Engineer: The target is the chemotaxis protein CheY from Cupriavidus: MVAVIDDDPTIVESISDLLASVGHATLCFATATALLECPYLDAIACLISDIRMPVINGWQLAAILQQRRPGLQVVLMTAHDPAECGTHALPPDSVRILRKPFEAQQLLSAVEHAIGSRR

The starting nanobody, numbered sequentially along its chain, is: QVQLVESGGGLVQVGGSLRLSCVVSGSFLRHSIMGWYRQAPGKRREMVADIFNDDLIYYAGSVKGRFTISRDNAKKTSYLQMNNVKPEDTGVYYCRLQYLDGYWGQGTQVTVSS

Backbone model:
Amino acid sequence: MVAVIDDDPTIVESISDLLASVGHATLCFATATALLECPYLDAIACLISDIRMPVINGWQLAAILQQRRPGLQVVLMTAHDPAECGTHALPPDSVRILRKPFEAQQLLSAVEHAIGSRR
Amino acid sequence: QVQLVESGGGLVQVGGSLRLSCVVSGSFLRHSIMGWYRQAPGKRREMVADIFNDDLIYYAGSVKGRFTISRDNAKKTSYLQMNNVKPEDTGVYYCRLQYLDGYWGQGTQVTVSS
Repeated sequence: MVAVIDDDPTIVESISDLLASVGHATLCFATATALLECPYLDAIACLISDIRMPVINGWQLAAILQQRRPGLQVVLMTAHDPAECGTHALPPDSVRILRKPFEAQQLLSAVEHAIGSRR
Repeated sequence: QVQLVESGGGLVQVGGSLRLSCVVSGSFLRHSIMGWYRQAPGKRREMVADIFNDDLIYYAGSVKGRFTISRDNAKKTSYLQMNNVKPEDTGVYYCRLQYLDGYWGQGTQVTVSS
């Protein structure tokens, strides 16, 4: 199961439909807090999250999840804003960056790699 | 605007069966979680069942084997089949939809008589 965090319903629906076309069920959230309160966090194999979010941004979320779910792979989506790419504390192999706009194959490859590495 | 309408509640005898339905009006998103929660008098609201799809369903331990959740995306409906009901199943049952935000129904009363 793949979790998707973005407050734009159009982006969430597009990503969810794409992942469903290759057999991945998705959980959709508008915020990092909603994900962290989800009782099914242990069922998530991969997280796709926007970086720029209020309260808890994508980098902060990845750091929290590294402690709660060390095997969880994270794909962070970024707008073209260098300030969002600040200093990274997480290991490179646990976090992948995907720049918006991205093609469907870029997303699928990132997710497939993340799920495959988890094996 | 998303609205959830429960139906099917009522009085049922111990050991009996009851089927609850929840219809979603407004926009429906097939990537949602549909669920049923319940609240007994003086207790906190608790999860009964959540369904993502036919292969990914969760039940509270107290209802596993007795209750079955299902969904029909074409009808925008979730169902809770309650079998072999017990007095502790008495309470207000709430339909839930989770997609980006959480949405709740108004609740339907289920009363199990001995």

Analyst: Every structure and binding outcome here is computed, not measured.

Engineer: Would swapping the starting nanobody for the His31Arg, Asp54Asn, Tyr58Val variant improve our hit?

Analyst: No, a predicted setback. Originally, binder His31 touches target Ser16 and hydrogen-bonds to Asp17, binder Tyr58 rests on target Tyr40, and binder Asp54 has no steady partner. The variant cannot be placed reliably, so the cause is unclear.

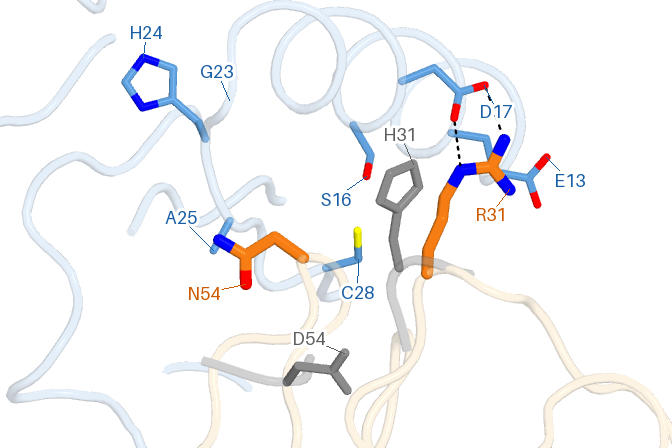
His31Arg and Asp54Asn near target Ser16, Asp17 and Ala25, with old side chains gray, new ones orange and target residues blue. The close-ups each come from a single predicted structure, whose polar contacts are dashed; the text follows the consensus of the predictions, so the two can differ.

Engineer: Is binding preserved, improved or reduced following Ile33Leu, Asp54Asn and Ile57Thr?

Analyst: Improved, as modelled, making this the incumbent. Leu33 keeps target Leu27 and adds Tyr40, Asn54 meets target Ala25, and Thr57 stays unengaged. Binder Asn53 gains hydrogen bonds to target Thr26, and binder Arg30 a salt bridge to target Glu13, while binder Leu56 leaves target Met1. Fuller hydrophobic packing and new polar contacts may both help.

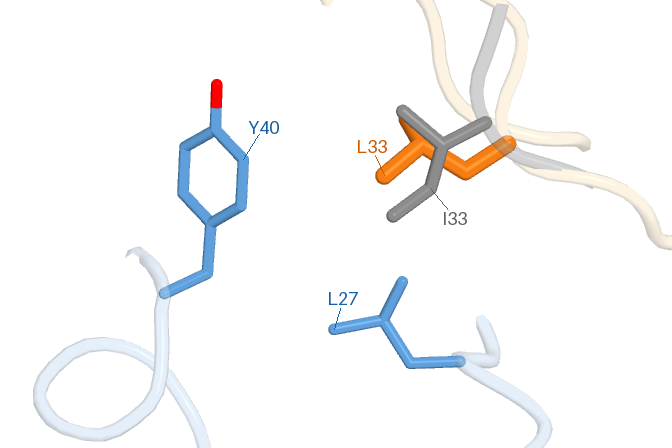
Ile33Leu beside target Leu27 and Tyr40.

Engineer: What are Arg30Ser, Leu33Ile and Asn54Asp likely to do to binding?

Analyst: Likely diminish it greatly, with no dependable pose predicted. Serine cannot reproduce Arg30's salt bridges to target Glu13 and Asp17, and the other edits revert the residues that reach target Tyr40 and Ala25.

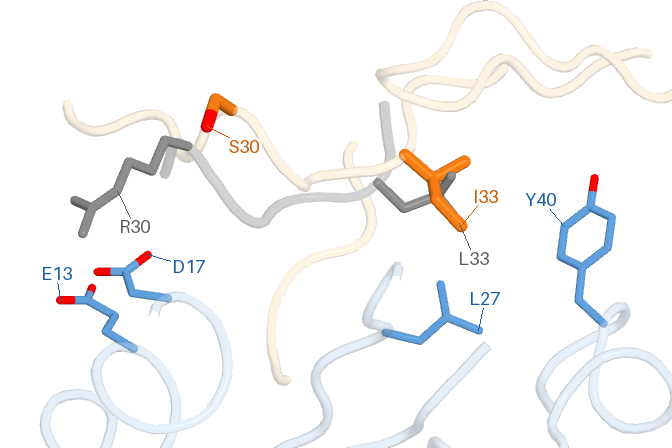
Leu33Ile and Arg30Ser with target Glu13, Asp17, Leu27 and Tyr40.

Engineer: Is the nanobody a worse binder than the incumbent after Asp50Pro, Tyr58Gly and Leu100Arg?

Analyst: Yes, it is predicted to bind far worse, and its placement is uncertain. The incumbent's Asp50 and Tyr58 both engage target Tyr40, and its Leu100 lies against target Pro9 and Val12. Stripping one patch while putting charge into the other could explain it.

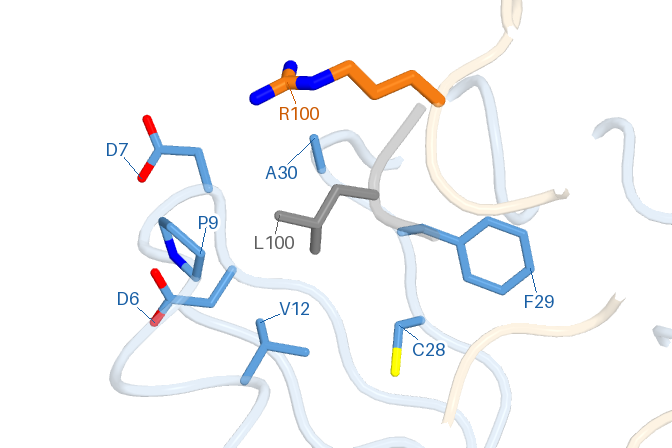
Leu100Arg, overlaid on the incumbent's pose, near target Pro9, Val12 and Cys28.

Engineer: Rank Phe52Tyr, Asn53Asp and Tyr99Phe together against the incumbent: which binds more strongly?

Analyst: The incumbent, by prediction. Tyr52 gains hydrogen bonds to target Thr26 but abandons Leu27 and Tyr40. Asp53 loses the asparagine's bonds to target Thr26, and position 99 lets go of target Val12 and Cys28. The new bonds apparently fail to cover those losses.

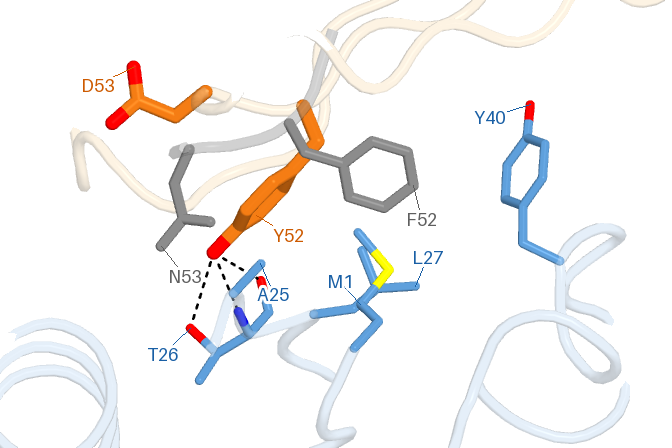
Phe52Tyr and Asn53Asp among target Met1, Thr26, Leu27 and Tyr40.

Engineer: Would Tyr58Phe with Tyr99Asn disrupt binding?

Analyst: Yes, severe disruption is predicted, leaving no trustworthy pose. Phe58 retains a ring for target Tyr40, so suspicion falls on small, polar Asn99 replacing the ring against target Val12 and Cys28, though neither edit is isolated.

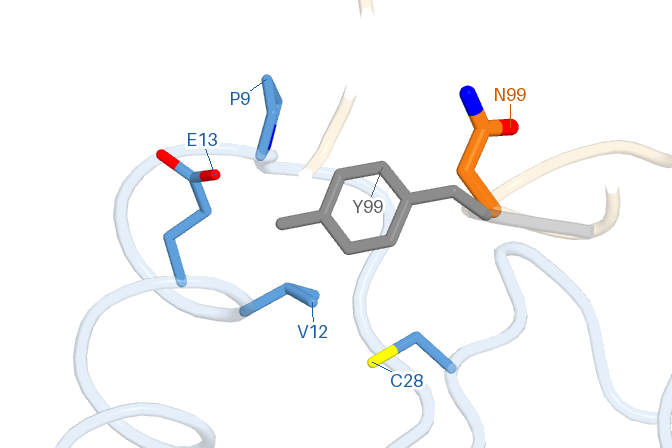
Tyr99Asn near target Val12, Glu13 and Cys28.

Engineer: Would trading the incumbent for the Leu33Glu, Phe52Met, Asn53Asp variant improve our hit?

Analyst: No, a large computed setback, without a settled pose. The incumbent's Leu33 and Phe52 both cover target Leu27 and Tyr40. Burying a carboxylate there while removing a ring is plausibly costly, and Asp53 lacks the amide that can donate hydrogen bonds to target Thr26.

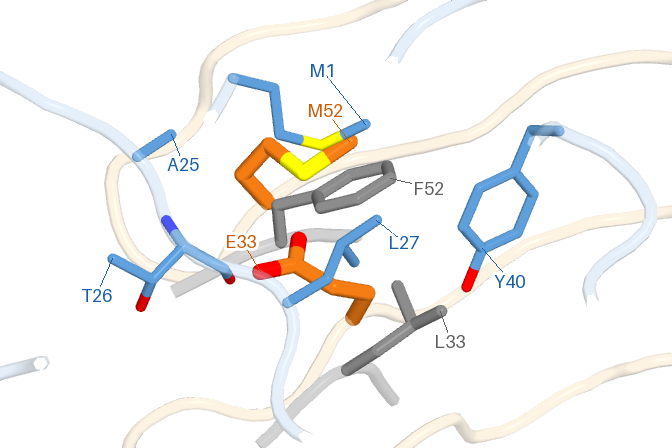
Phe52Met and Leu33Glu with target Met1, Leu27 and Tyr40.

Engineer: Following Leu33Trp, Tyr58Val and Tyr99Phe, is binding preserved, improved or reduced?

Analyst: Improved in the prediction, so all three carry forward. Trp33 keeps target Leu27 and Tyr40 and extends to Phe29, Cys38 and Pro39. Val58 still reaches target Tyr40, while Phe99 holds target Val12 and Cys28 and adds Glu13. Broader nonpolar packing may help, but no single edit earns the credit.

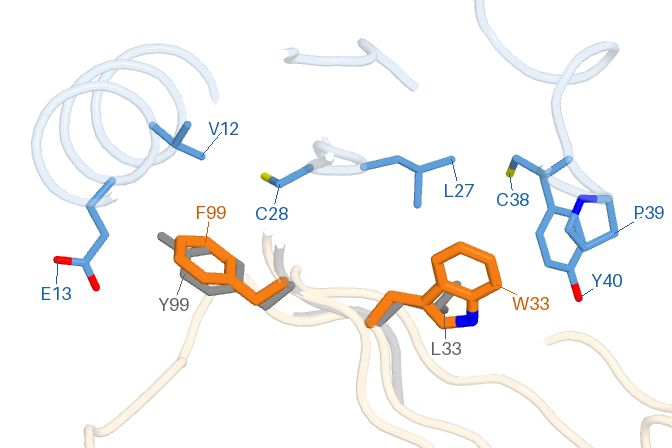
Tyr99Phe and Leu33Trp with target Val12, Leu27, Cys28 and Tyr40.

Engineer: What are His31Val, Asp50Ile and Phe52Leu likely to do?

Analyst: Sharply diminish predicted binding, with no clear docking arrangement. Val31 and Ile50 cannot supply the side-chain hydrogen bonds to target Asp17 and Tyr40, and Leu52 offers less surface to target Met1, Leu27 and Tyr40. Hydrophobicity alone seems insufficient.

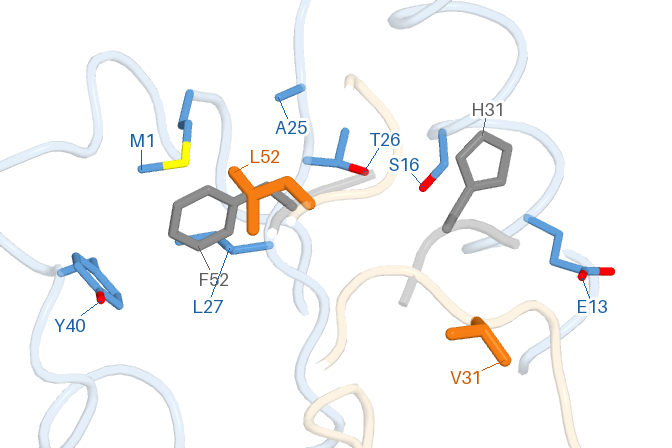
His31Val and Phe52Leu, overlaid on the incumbent's pose, near target Ser16, Leu27 and Tyr40.

Engineer: Is it a worse binder than the incumbent after His31Arg and Phe99Tyr?

Analyst: Yes, much worse as modelled. Arg31 forms salt bridges to target Glu13 and Asp17 but gives up histidine's packing against Ser16 and Asp17, and Tyr99 loses target Glu13. The contacts hardly explain so large a drop, although both variants carrying Arg31 lose, hinting that histidine's fit matters more than added charge.

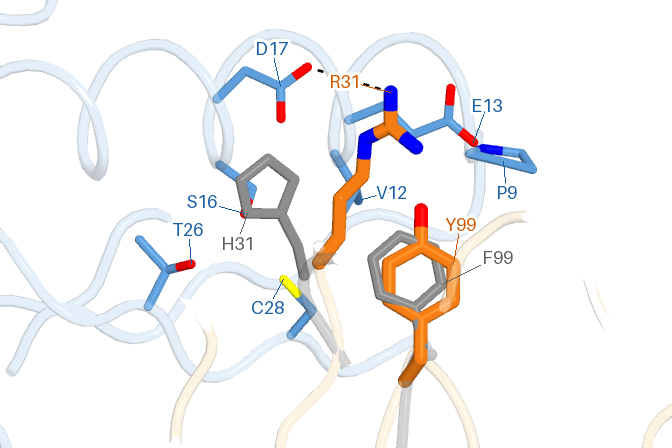
His31Arg and Phe99Tyr with target Val12, Glu13, Ser16 and Asp17.

Engineer: Which binds more strongly, the incumbent or the Asn54Asp, Phe99Ile, Leu100Ala variant?

Analyst: The incumbent, by a wide predicted margin. Its Phe99 and Leu100 cover the target around Pro9, Val12 and Cys28, and its Asn54 touches target Ala25. Smaller side chains probably underfill that first patch, though the variant's geometry is unresolved.

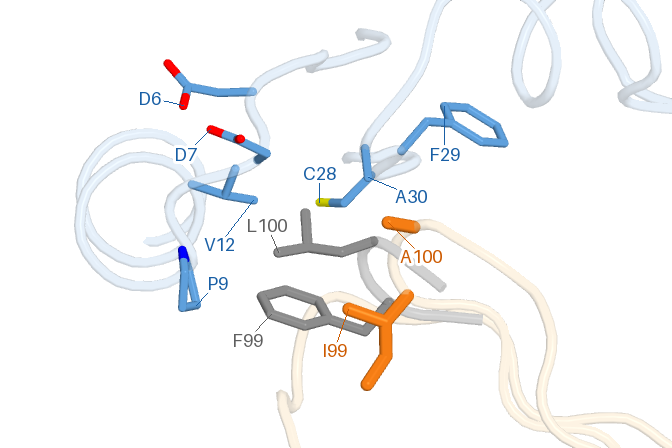
Leu100Ala and Phe99Ile, overlaid on the incumbent's pose, near target Pro9, Val12 and Cys28.

Engineer: Would Asp50Arg and Asn53Lys disrupt binding?

Analyst: Yes, badly, according to the prediction, which finds no convincing pose. Binder Asp50 and Asn53 hydrogen-bond to target Tyr40 and Thr26 respectively. Long, positive side chains may overshoot partners that short polar ones fit.

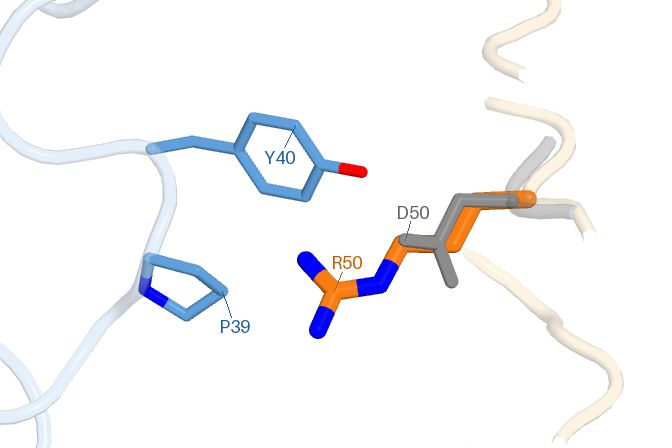
Asp50Arg, overlaid on the incumbent's pose, beside target Pro39 and Tyr40.

Engineer: Would switching to the Arg30Ser, Asn54Tyr, Val58Ala variant improve our hit?

Analyst: No, a major setback is expected. Ser30 drops the salt bridge to target Asp17, Tyr54 shifts from target Ala25 to Ala20 and Gly23, and Ala58 still touches target Tyr40. Binder Leu100 also loses its backbone hydrogen bond to target Cys28, so the damage may spread beyond the edited positions.

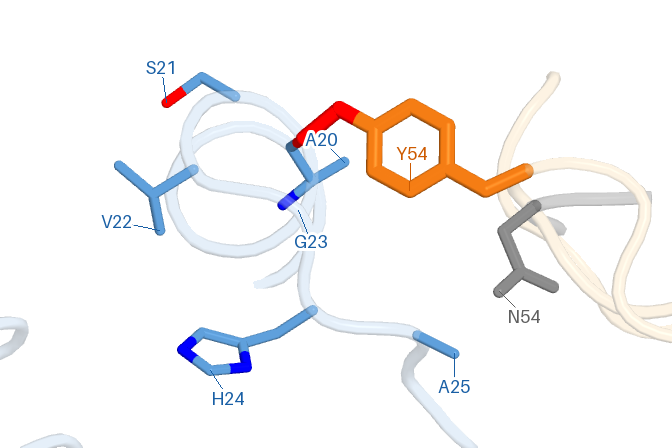
Asn54Tyr near target Ala20, Gly23 and Ala25.

Engineer: Is binding preserved, improved or reduced following Arg30Tyr and Val58Leu?

Analyst: Greatly reduced, as computed. Leu58 keeps contact with target Tyr40, whereas Tyr30 finds no lasting partner. The missing salt bridge to target Asp17 is the likelier cause, consistent with both Arg30Ser variants.

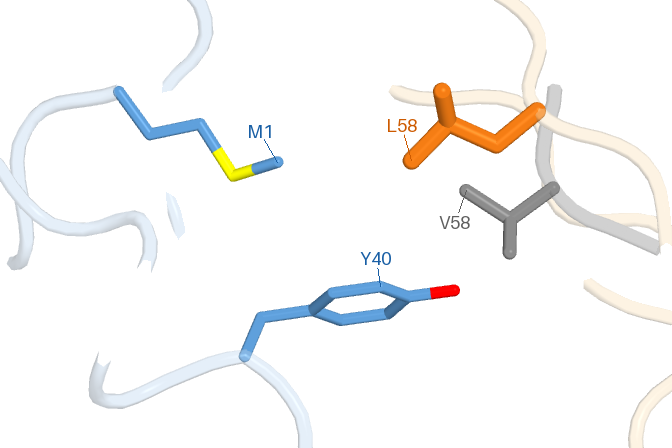
Val58Leu beside target Met1 and Tyr40.

Engineer: What are Phe28Thr and Trp33Leu likely to do to binding?

Analyst: Enhance it, the prediction says, and this becomes the incumbent. Binder position 28 only grazes target Glu13 either way. Leu33 keeps target Leu27 and Tyr40 but surrenders tryptophan's extra reach, which thus looks dispensable. Binder His31 now touches target Glu13, and binder Asn53 hydrogen-bonds to target Ser16. The loops may seat better, but the edited residues' own contacts don't explain the gain.

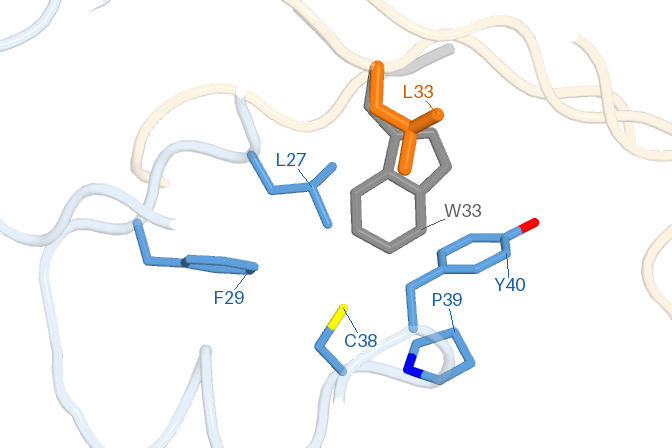
Trp33Leu with target Leu27, Phe29, Cys38, Pro39 and Tyr40.

Engineer: Is it a worse binder than the incumbent after Asn53Lys and Leu100Arg?

Analyst: Yes, far worse by prediction. Lys53 exchanges hydrogen bonds to target Ser16 and Thr26 for a salt bridge to Asp17, while binder Arg30 moves from that aspartate to target Glu13. Arg100 bonds to target Asp6's backbone but loses the backbone pairing with target Cys28. The new contacts seem to displace more useful ones.

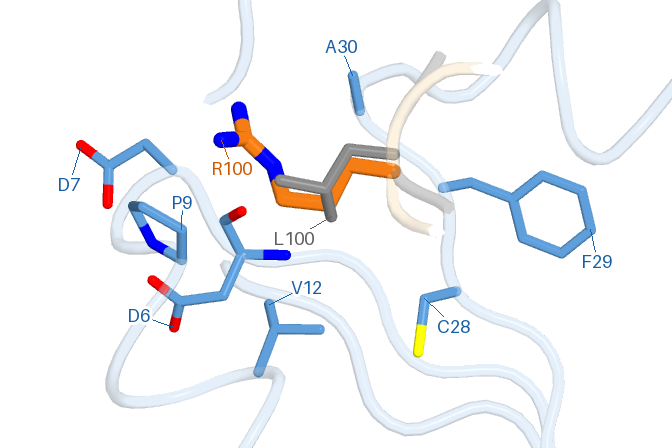
Leu100Arg near target Asp6, Pro9, Val12 and Cys28.

Engineer: Which design is best overall?

Analyst: The one carrying Phe28Thr, Ile33Leu, Asp54Asn, Ile57Thr, Tyr58Val and Tyr99Phe, with a confidently modelled interface and far better predicted binding than the start: QVQLVESGGGLVQVGGSLRLSCVVSGSTLRHSLMGWYRQAPGKRREMVADIFNNDLTVYAGSVKGRFTISRDNAKKTSYLQMNNVKPEDTGVYYCRLQFLDGYWGQGTQVTVSS

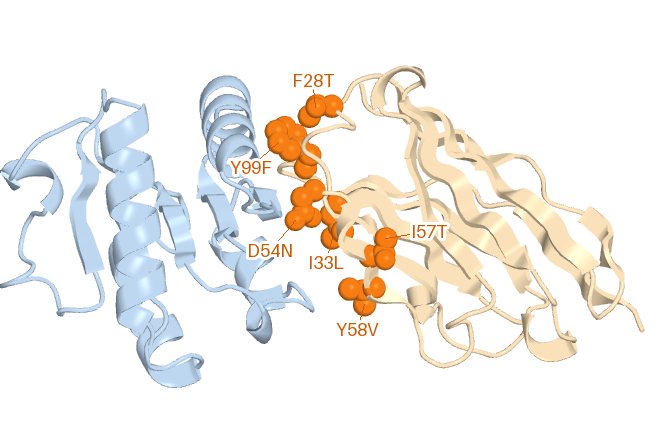
The final complex, target pale blue and binder pale orange, with side chains that differ from the start as orange spheres.

Engineer: What does this target want from a binder?

Analyst: The predictions favor two nonpolar patches supported by well-fitted polar contacts, though edits come in groups, so individual preferences are inferred. In CDR3, aromatic Phe99 and aliphatic Leu100 cover target Pro9, Val12 and Cys28, with Leu100's backbone bonding to target Cys28 and Ala30. Binder Leu33 and Phe52 cover target Leu27 and Tyr40, and binder Val58 and hydrogen-bonding Asp50 also hold that tyrosine.

Among the binder's polar positions, they favor positive Arg30 and compact His31 facing target Asp17, a neutral amide at 53 for target Ser16 and Thr26, and another at 54 beside target Ala25. They disfavor variants that remove Arg30, replace His31, Asp50 or Phe52, shrink positions 99 and 100 below phenylalanine and leucine, or put charge at 33, 53, 54 or 100.